Nanobody variants against a Clostridiaceae Coat F domain protein

Target, the Coat F domain protein: MENKQIEANNLKVIQDQLSHEALMNKKYSEYAGMCNDTQLKDLCNQACQVHKQNFNSLKSYLDSHQ

Starting nanobody, numbered sequentially along the chain: QVQLQESGGGLVQAGGSLRLSCVASGRNLDYFLNVWFRQAPGKERKFVAAIVEGLTRYAESVKGRFTISRDNAKNTVHLQMNSLKPEDTAVYYCHSFDILTLEQYWGKGTQVTVSS

Here is the predicted structure of the unmutated complex.
Amino acid sequence: MENKQIEANNLKVIQDQLSHEALMNKKYSEYAGMCNDTQLKDLCNQACQVHKQNFNSLKSYLDSHQ
Amino acid sequence: QVQLQESGGGLVQAGGSLRLSCVASGRNLDYFLNVWFRQAPGKERKFVAAIVEGLTRYAESVKGRFTISRDNAKNTVHLQMNSLKPEDTAVYYCHSFDILTLEQYWGKGTQVTVSS
């Protein structure tokens, strides 16, 4: 019988990546708030949403492999 | 400590092309927002193009003519400039912003002159 639980080293990597995605989401949001240039603000907001989506995808993976 | 070096500027006739490069030395720029700005004499420094994590933006005046790209293996950002116009004449500055630390770096600039 095969066990589909996440191996401990892989769990640590995923948890570190979740923290990274949350940090990047926060940092892009902070920089977007500092931008006066509309094009740079829009780019930073787009990157912010990418990291939010990455976080949500990784969290869904973790939640489904408890 | 990051140091930025621009190259590829020069004199070119209208309709011509130039390719600017910005090489970063020091540490890897994995999470850097890279921007090209330009400044014509007596004018404010203006945004041209930016790239971060494969996402790009362009000033309206250069869309369709300029392409920003990044070669992560060589720690280099490029600006391919096609269909150049005299209005593109300026000093072009490479700018890198570390999203994580908020550190900013500027190159010394490279002159682009487009003659009629």

All structures and binding effects described here are computed, and none has been measured.

The first variant, A50W/F97M, is far less likely to bind than the starting design, by the model. Binder A50 in CDR2 lies at the edge of contact with target L40 and L43, and F97 in CDR3 rests against target Y31. The variant cannot be placed reliably on the target. Tryptophan may be too bulky for position 50, though the lost aromatic ring at 97 could also matter. The starting design remains the template for further substitutions.

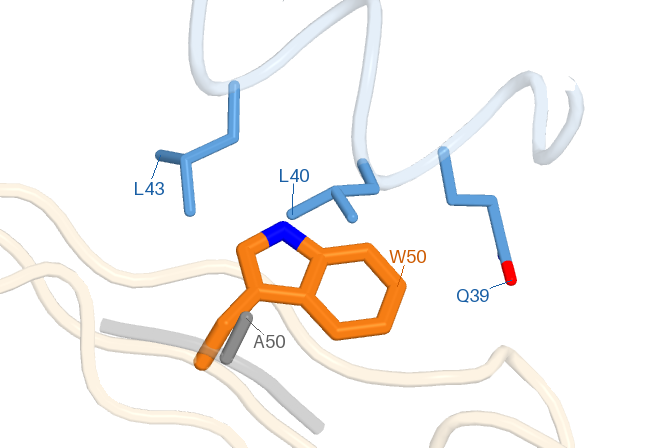
A50W near target Q39, L40 and L43, with the old side chain gray, the new one orange and target residues blue. In every panel, a dashed line is a polar contact in that particular model; only those that persist from model to model count as bonds in the text.

With F97H/L102G, predicted affinity rises. Histidine keeps a flat ring against target Y31 while making the position more polar. Also in CDR3, L102 has no lasting contact, whereas G102 forms a backbone hydrogen bond to the same tyrosine. Glycine's flexibility may let the loop reach it, but the two effects cannot be separated. Both substitutions enter the template.

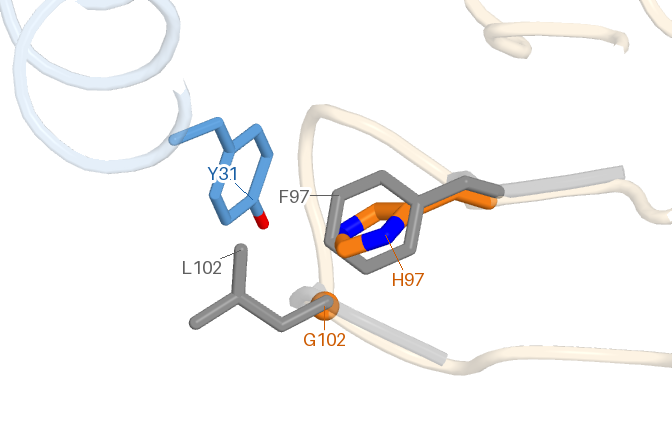
F97H and L102G beside target Y31.

V52M/L55W makes predicted binding much weaker. In CDR2, V52 sits against target Y28 and L43, and L55 against Q46 and A47. Methionine extends the first set of contacts to target C44, tryptophan extends the second to L43 and V50, and binder R57 gains a salt bridge with target D42. The added contacts do not explain the loss; perhaps the larger side chains crowd the loop against the helical surface. The template stays.

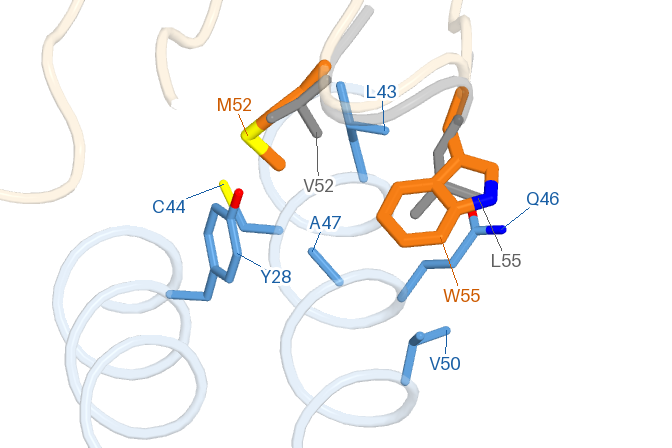
L55W and V52M with target Y28, L43, C44, Q46, A47 and V50.

Predicted affinity falls with L55V/Y58H. The shorter valine keeps target Q46 but trades A47 for L43, while binder position 58 only grazes target Q39 with either ring. Leucine's reach toward A47 may be useful, although the histidine could share the blame. Neither is kept.

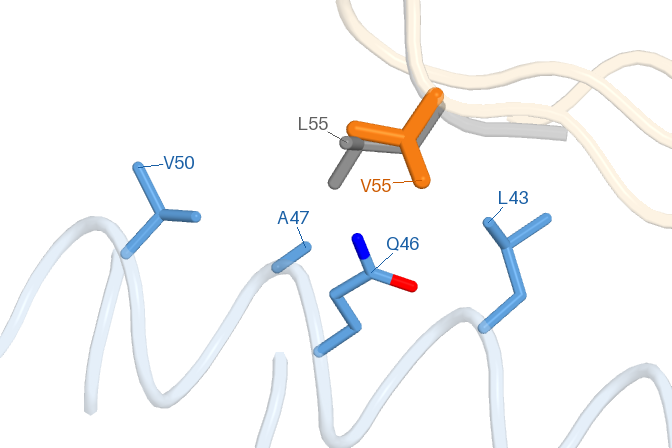
L55V among target L43, Q46, A47 and V50.

L29S/R57E is more likely to bind than the template, by the model. CDR1 position 29 has no lasting target contact before or after. In CDR2, glutamate preserves arginine's contacts with target Q39 and L43 and its hydrogen bond to Q46, but drops the contact with D42. Reversing the charge near an aspartate is not an obvious gain, and the contacts leave the result unexplained. The pair is carried forward.

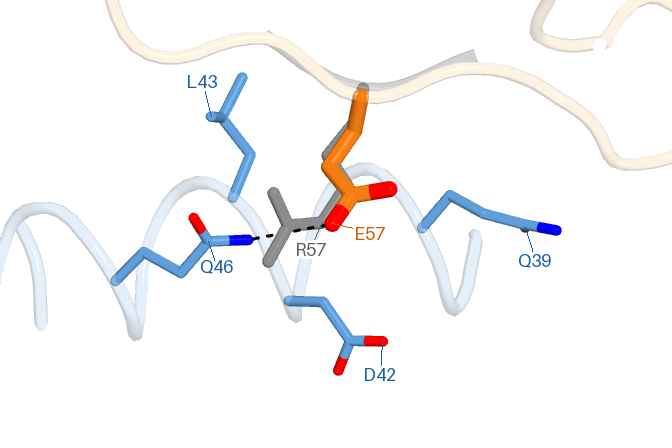
R57E with target Q39, D42, L43 and Q46.

For A50L/Y58F, predicted binding is far weaker. The template's A50 brushes target L40 and L43, and its Y58 brushes Q39, but the variant has no dependable bound arrangement. This echoes A50W and suggests little room at position 50, though removal of the hydroxyl at 58 may contribute. The template is unchanged.

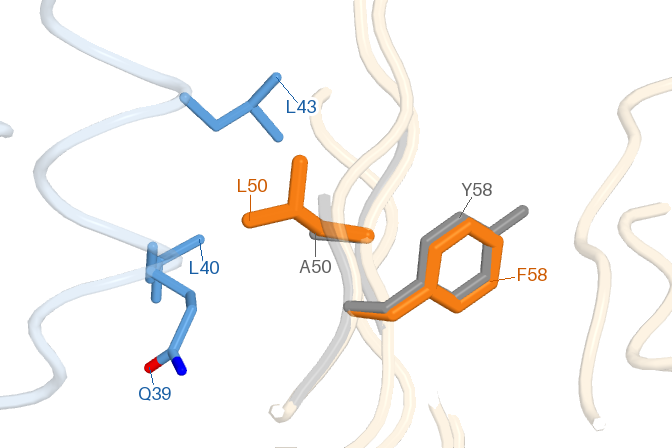
A50L and Y58F near target Q39, L40 and L43, with the variant laid onto the earlier design's pose.

V52A/E53G lowers predicted affinity. Alanine scarcely reaches target Y28 and L43. Binder E53 lies against target Y28 and hydrogen-bonds to both it and H51, and glycine gives all of this up. Binder Y31 also loses its hydrogen bond to target H20. New contacts from binder L55 to target V50 and from binder L100 to target L23 apparently do not compensate, and the variant is set aside.

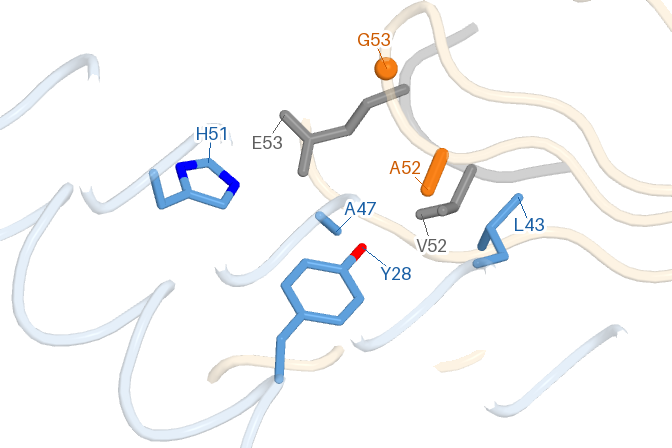
V52A and E53G with target Y28, L43, A47 and H51.

By the model, Y31R/I99F is much less likely to bind. The binder's Y31, in CDR1, hydrogen-bonds to target H20 and lies against H20 and M24; arginine makes only glancing contact with target H20, Y28 and H51. In CDR3, phenylalanine touches the same target residues as I99: M24, K27, Y28 and Y31. Loss of the tyrosine's ring and hydroxyl is the more visible cause, but a poorer fit at 99 is also possible. Both original residues stay.

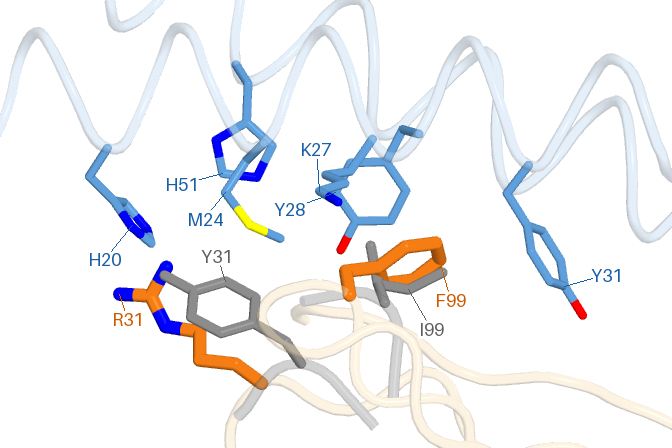
I99F and Y31R with target H20, M24, K27, Y28, Y31 and H51.

Predicted binding is weaker for V52A/T56A. Alanine at 52 again pulls back from target Y28 and L43, while CDR2 position 56 remains marginal to target L43. Since binder E53 is intact this time, the result suggests that valine's hydrophobic contact matters in itself, provided T56A is harmless. The template is retained.

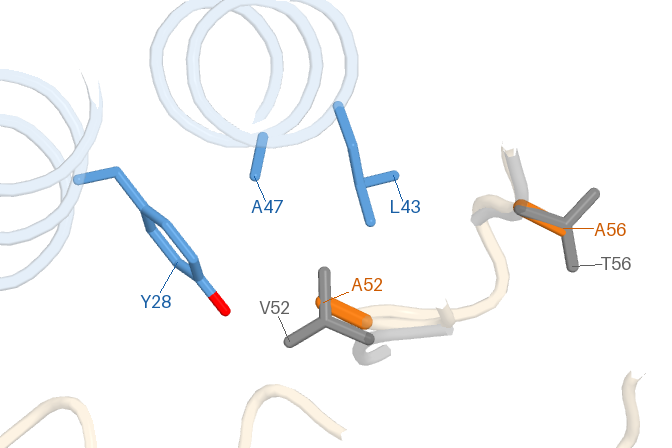
V52A and T56A near target Y28, L43 and A47.

L33T/V52I also brings a fall in predicted affinity. Binder L33 in CDR1 lies against target Y31 and L40, and the smaller, polar threonine holds neither. Isoleucine keeps valine's contacts and adds target C44. Elsewhere, binder V35 settles against target L40 and binder E53 against target H51, but binder E57 loses its hydrogen bond to target Q46. Uncovering the hydrophobic patch at 33 plausibly outweighs the gains. Neither substitution is adopted.

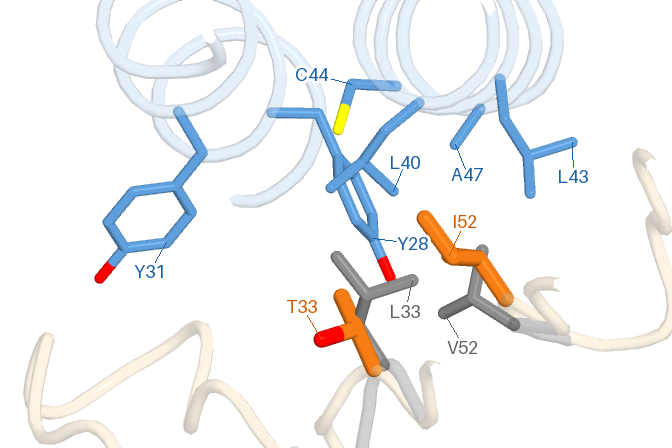
V52I and L33T with target Y28, Y31, L40, L43, C44 and A47.

With E53D/Y58F, predicted affinity drops sharply. Aspartate retains both hydrogen bonds, to target Y28 and H51, and phenylalanine still skims Q39. In CDR3, H97 gains a hydrogen bond to target Y31 and L100 leaves target M24. These small shifts hardly account for so large a loss. The shorter acid may strain the loop, or Y58F, now present in a second much weaker prediction, may be costly. The template stands.

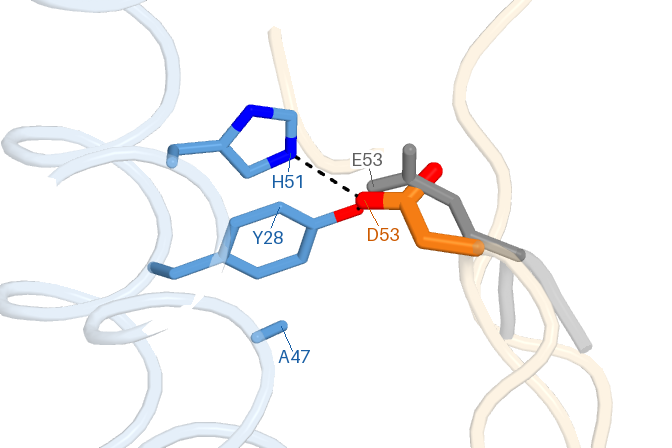
E53D with target Y28, A47 and H51.

The variant L55Y/Y58H is less likely to bind, by the model. Tyrosine keeps target Q46 but exchanges A47 for V50. H58 gains a backbone hydrogen bond to target Q39, while binder E57 loses its bond to target Q46. A rigid ring may suit position 55 less well than leucine, although Y58H is a shared suspect with the earlier L55V variant. This pair is dropped.

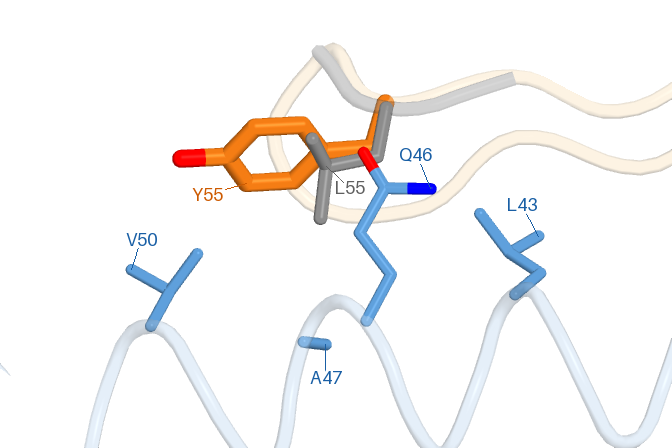
L55Y among target L43, Q46, A47 and V50.

E57D/L100E leaves predicted binding far weaker. One methylene shorter than glutamate, D57 loses the hydrogen bond to target Q46 and only just reaches Q39 and L43. E100 keeps leucine's contact with target M24 and adds a backbone hydrogen bond to K27. Binder V35 gains contact with target L40, and binder Y58 a backbone bond to target Q39. Lost reach at 57 and a charge beside the nonpolar methionine could both hurt. Neither is carried forward.

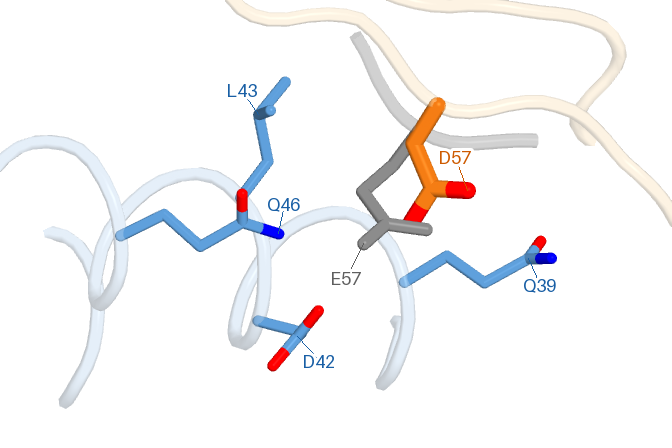
E57D with target Q39, D42, L43 and Q46.

A large fall in predicted affinity follows E53N/E57T. Asparagine keeps the hydrogen bond to target H51 but loses Y28 altogether. Threonine still lies against target Q39 and L43, without bonding to Q46. Both positions seem to benefit from glutamate's length and carboxylate, and the template keeps both.

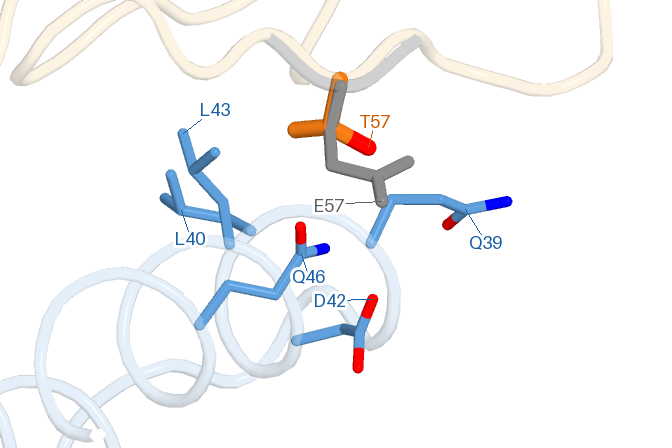
E57T with target Q39, L40, D42, L43 and Q46.

V35T/Q104S gives stronger predicted binding. At CDR1 position 35, threonine has nearly valine's shape and makes the same faint contact with target L40. CDR3 position 104 has no lasting target contact with either residue. The contacts offer no explanation, so the gain may come from within the nanobody. This variant becomes the template.

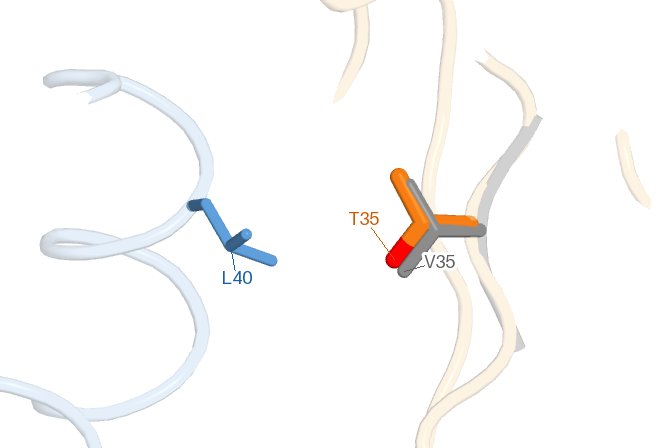
V35T beside target L40.

Predicted affinity declines with L55V/T56V. Valine at 55 once more swaps target A47 for L43 while keeping Q46, and position 56 stays at the fringe of target L43 and Q46. The same swap has now accompanied a loss with two different partner substitutions, which strengthens the case for leucine. The template holds.

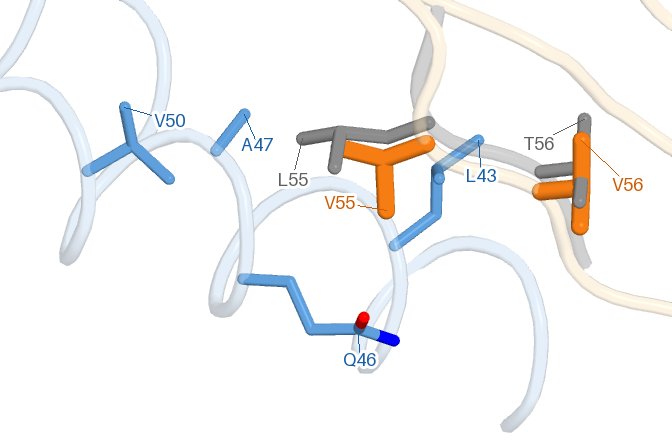
L55V and T56V with target L43, Q46, A47 and V50.

By the model, A50P/E57K is less likely to bind. Proline closes up against target L40 and L43. Lysine keeps L43 and replaces glutamate's like-charge approach to target D42 with a salt bridge, but loses the hydrogen bond to Q46. Binder L55 gains target L43, and binder Y58 a backbone bond to target Q39. The Q46 bond may be worth more than the charge pairing, or proline may distort the backbone. The variant is not kept.

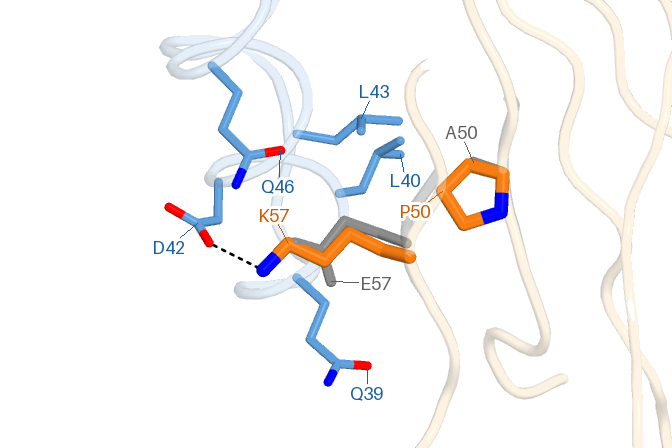
E57K and A50P with target Q39, L40, D42, L43 and Q46.

Predicted binding is much weaker with L33A/E53S. Alanine gives up leucine's contacts with target Y31, L40 and L43, and serine holds neither Y28 nor H51. The nanobody shifts on the target, losing the hydrogen bonds from binder Y31 to target H20 and from binder E57 to target Q46; E57 also moves away from target D42. Removing a hydrophobic and a polar anchor together probably loosens the whole interface. The template remains.

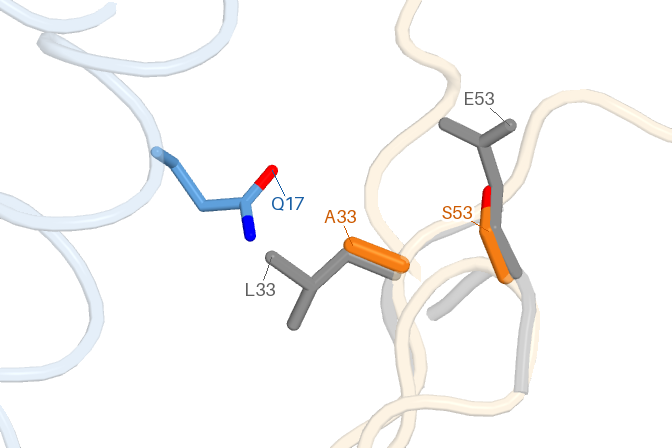
L33A and E53S with target Q17, the old binder laid onto the new pose.

E53S/E57D lowers predicted affinity greatly. Here serine hydrogen-bonds to target Y28 but misses H51. Aspartate loses target L43 and Q46 yet stays close to the like charge of D42, apparently keeping glutamate's drawback without its benefits. Neither substitution is retained.

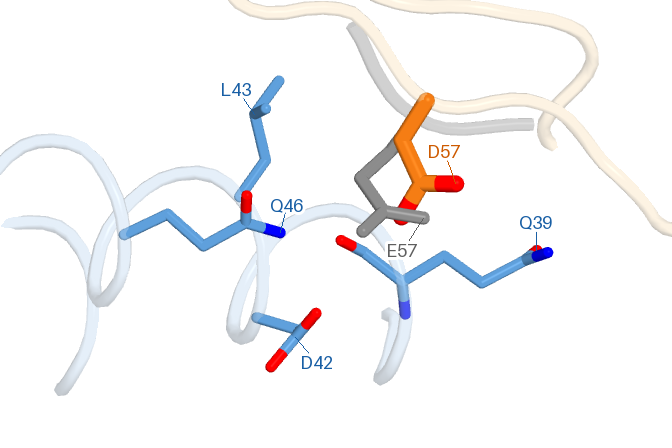
E57D near target Q39, D42, L43 and Q46.

The best design overall is the V35T/Q104S variant, which also carries F97H/L102G and L29S/R57E. It has a confidently modelled interface and is far more likely to bind than the starting nanobody, by the model.

Final sequence: QVQLQESGGGLVQAGGSLRLSCVASGRNSDYFLNTWFRQAPGKERKFVAAIVEGLTEYAESVKGRFTISRDNAKNTVHLQMNSLKPEDTAVYYCHSHDILTGESYWGKGTQVTVSS

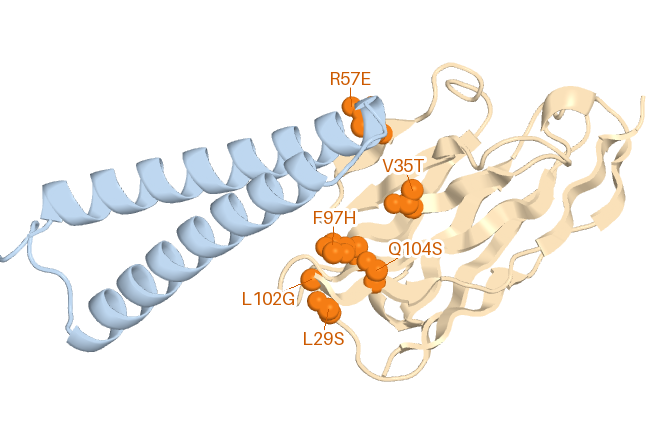
The final complex, with the target pale blue, the binder pale orange and side chains that differ from the start as orange spheres.

For this target, the predictions favor moderately sized hydrophobic side chains on the helical surface: binder L33 against target Y31, L40 and L43, V52 against Y28 and L43, L55 against Q46 and A47, and I99 against M24, K27, Y28 and Y31. Binder L100 adds contact with target L23 and a backbone bond to K27. Rings complete the surface, with binder Y31 at target H20 and M24, H97 at target Y31, and framework F47, never varied, at target D37, Q39 and L40.

The predictions also favor long polar side chains: glutamate at binder position 53 to reach both target Y28 and H51, and glutamate at 57 to reach target Q46, despite the nearby D42. They disfavor shortening either glutamate, shrinking binder L33, resizing V52 or L55, replacing binder Y31 with arginine or Y58 with phenylalanine or histidine, and putting bulk at position 50. Extra contacts or a new salt bridge do not ensure stronger predicted binding. Since every substitution is tested with a partner, these preferences are inferences, firmest where they recur.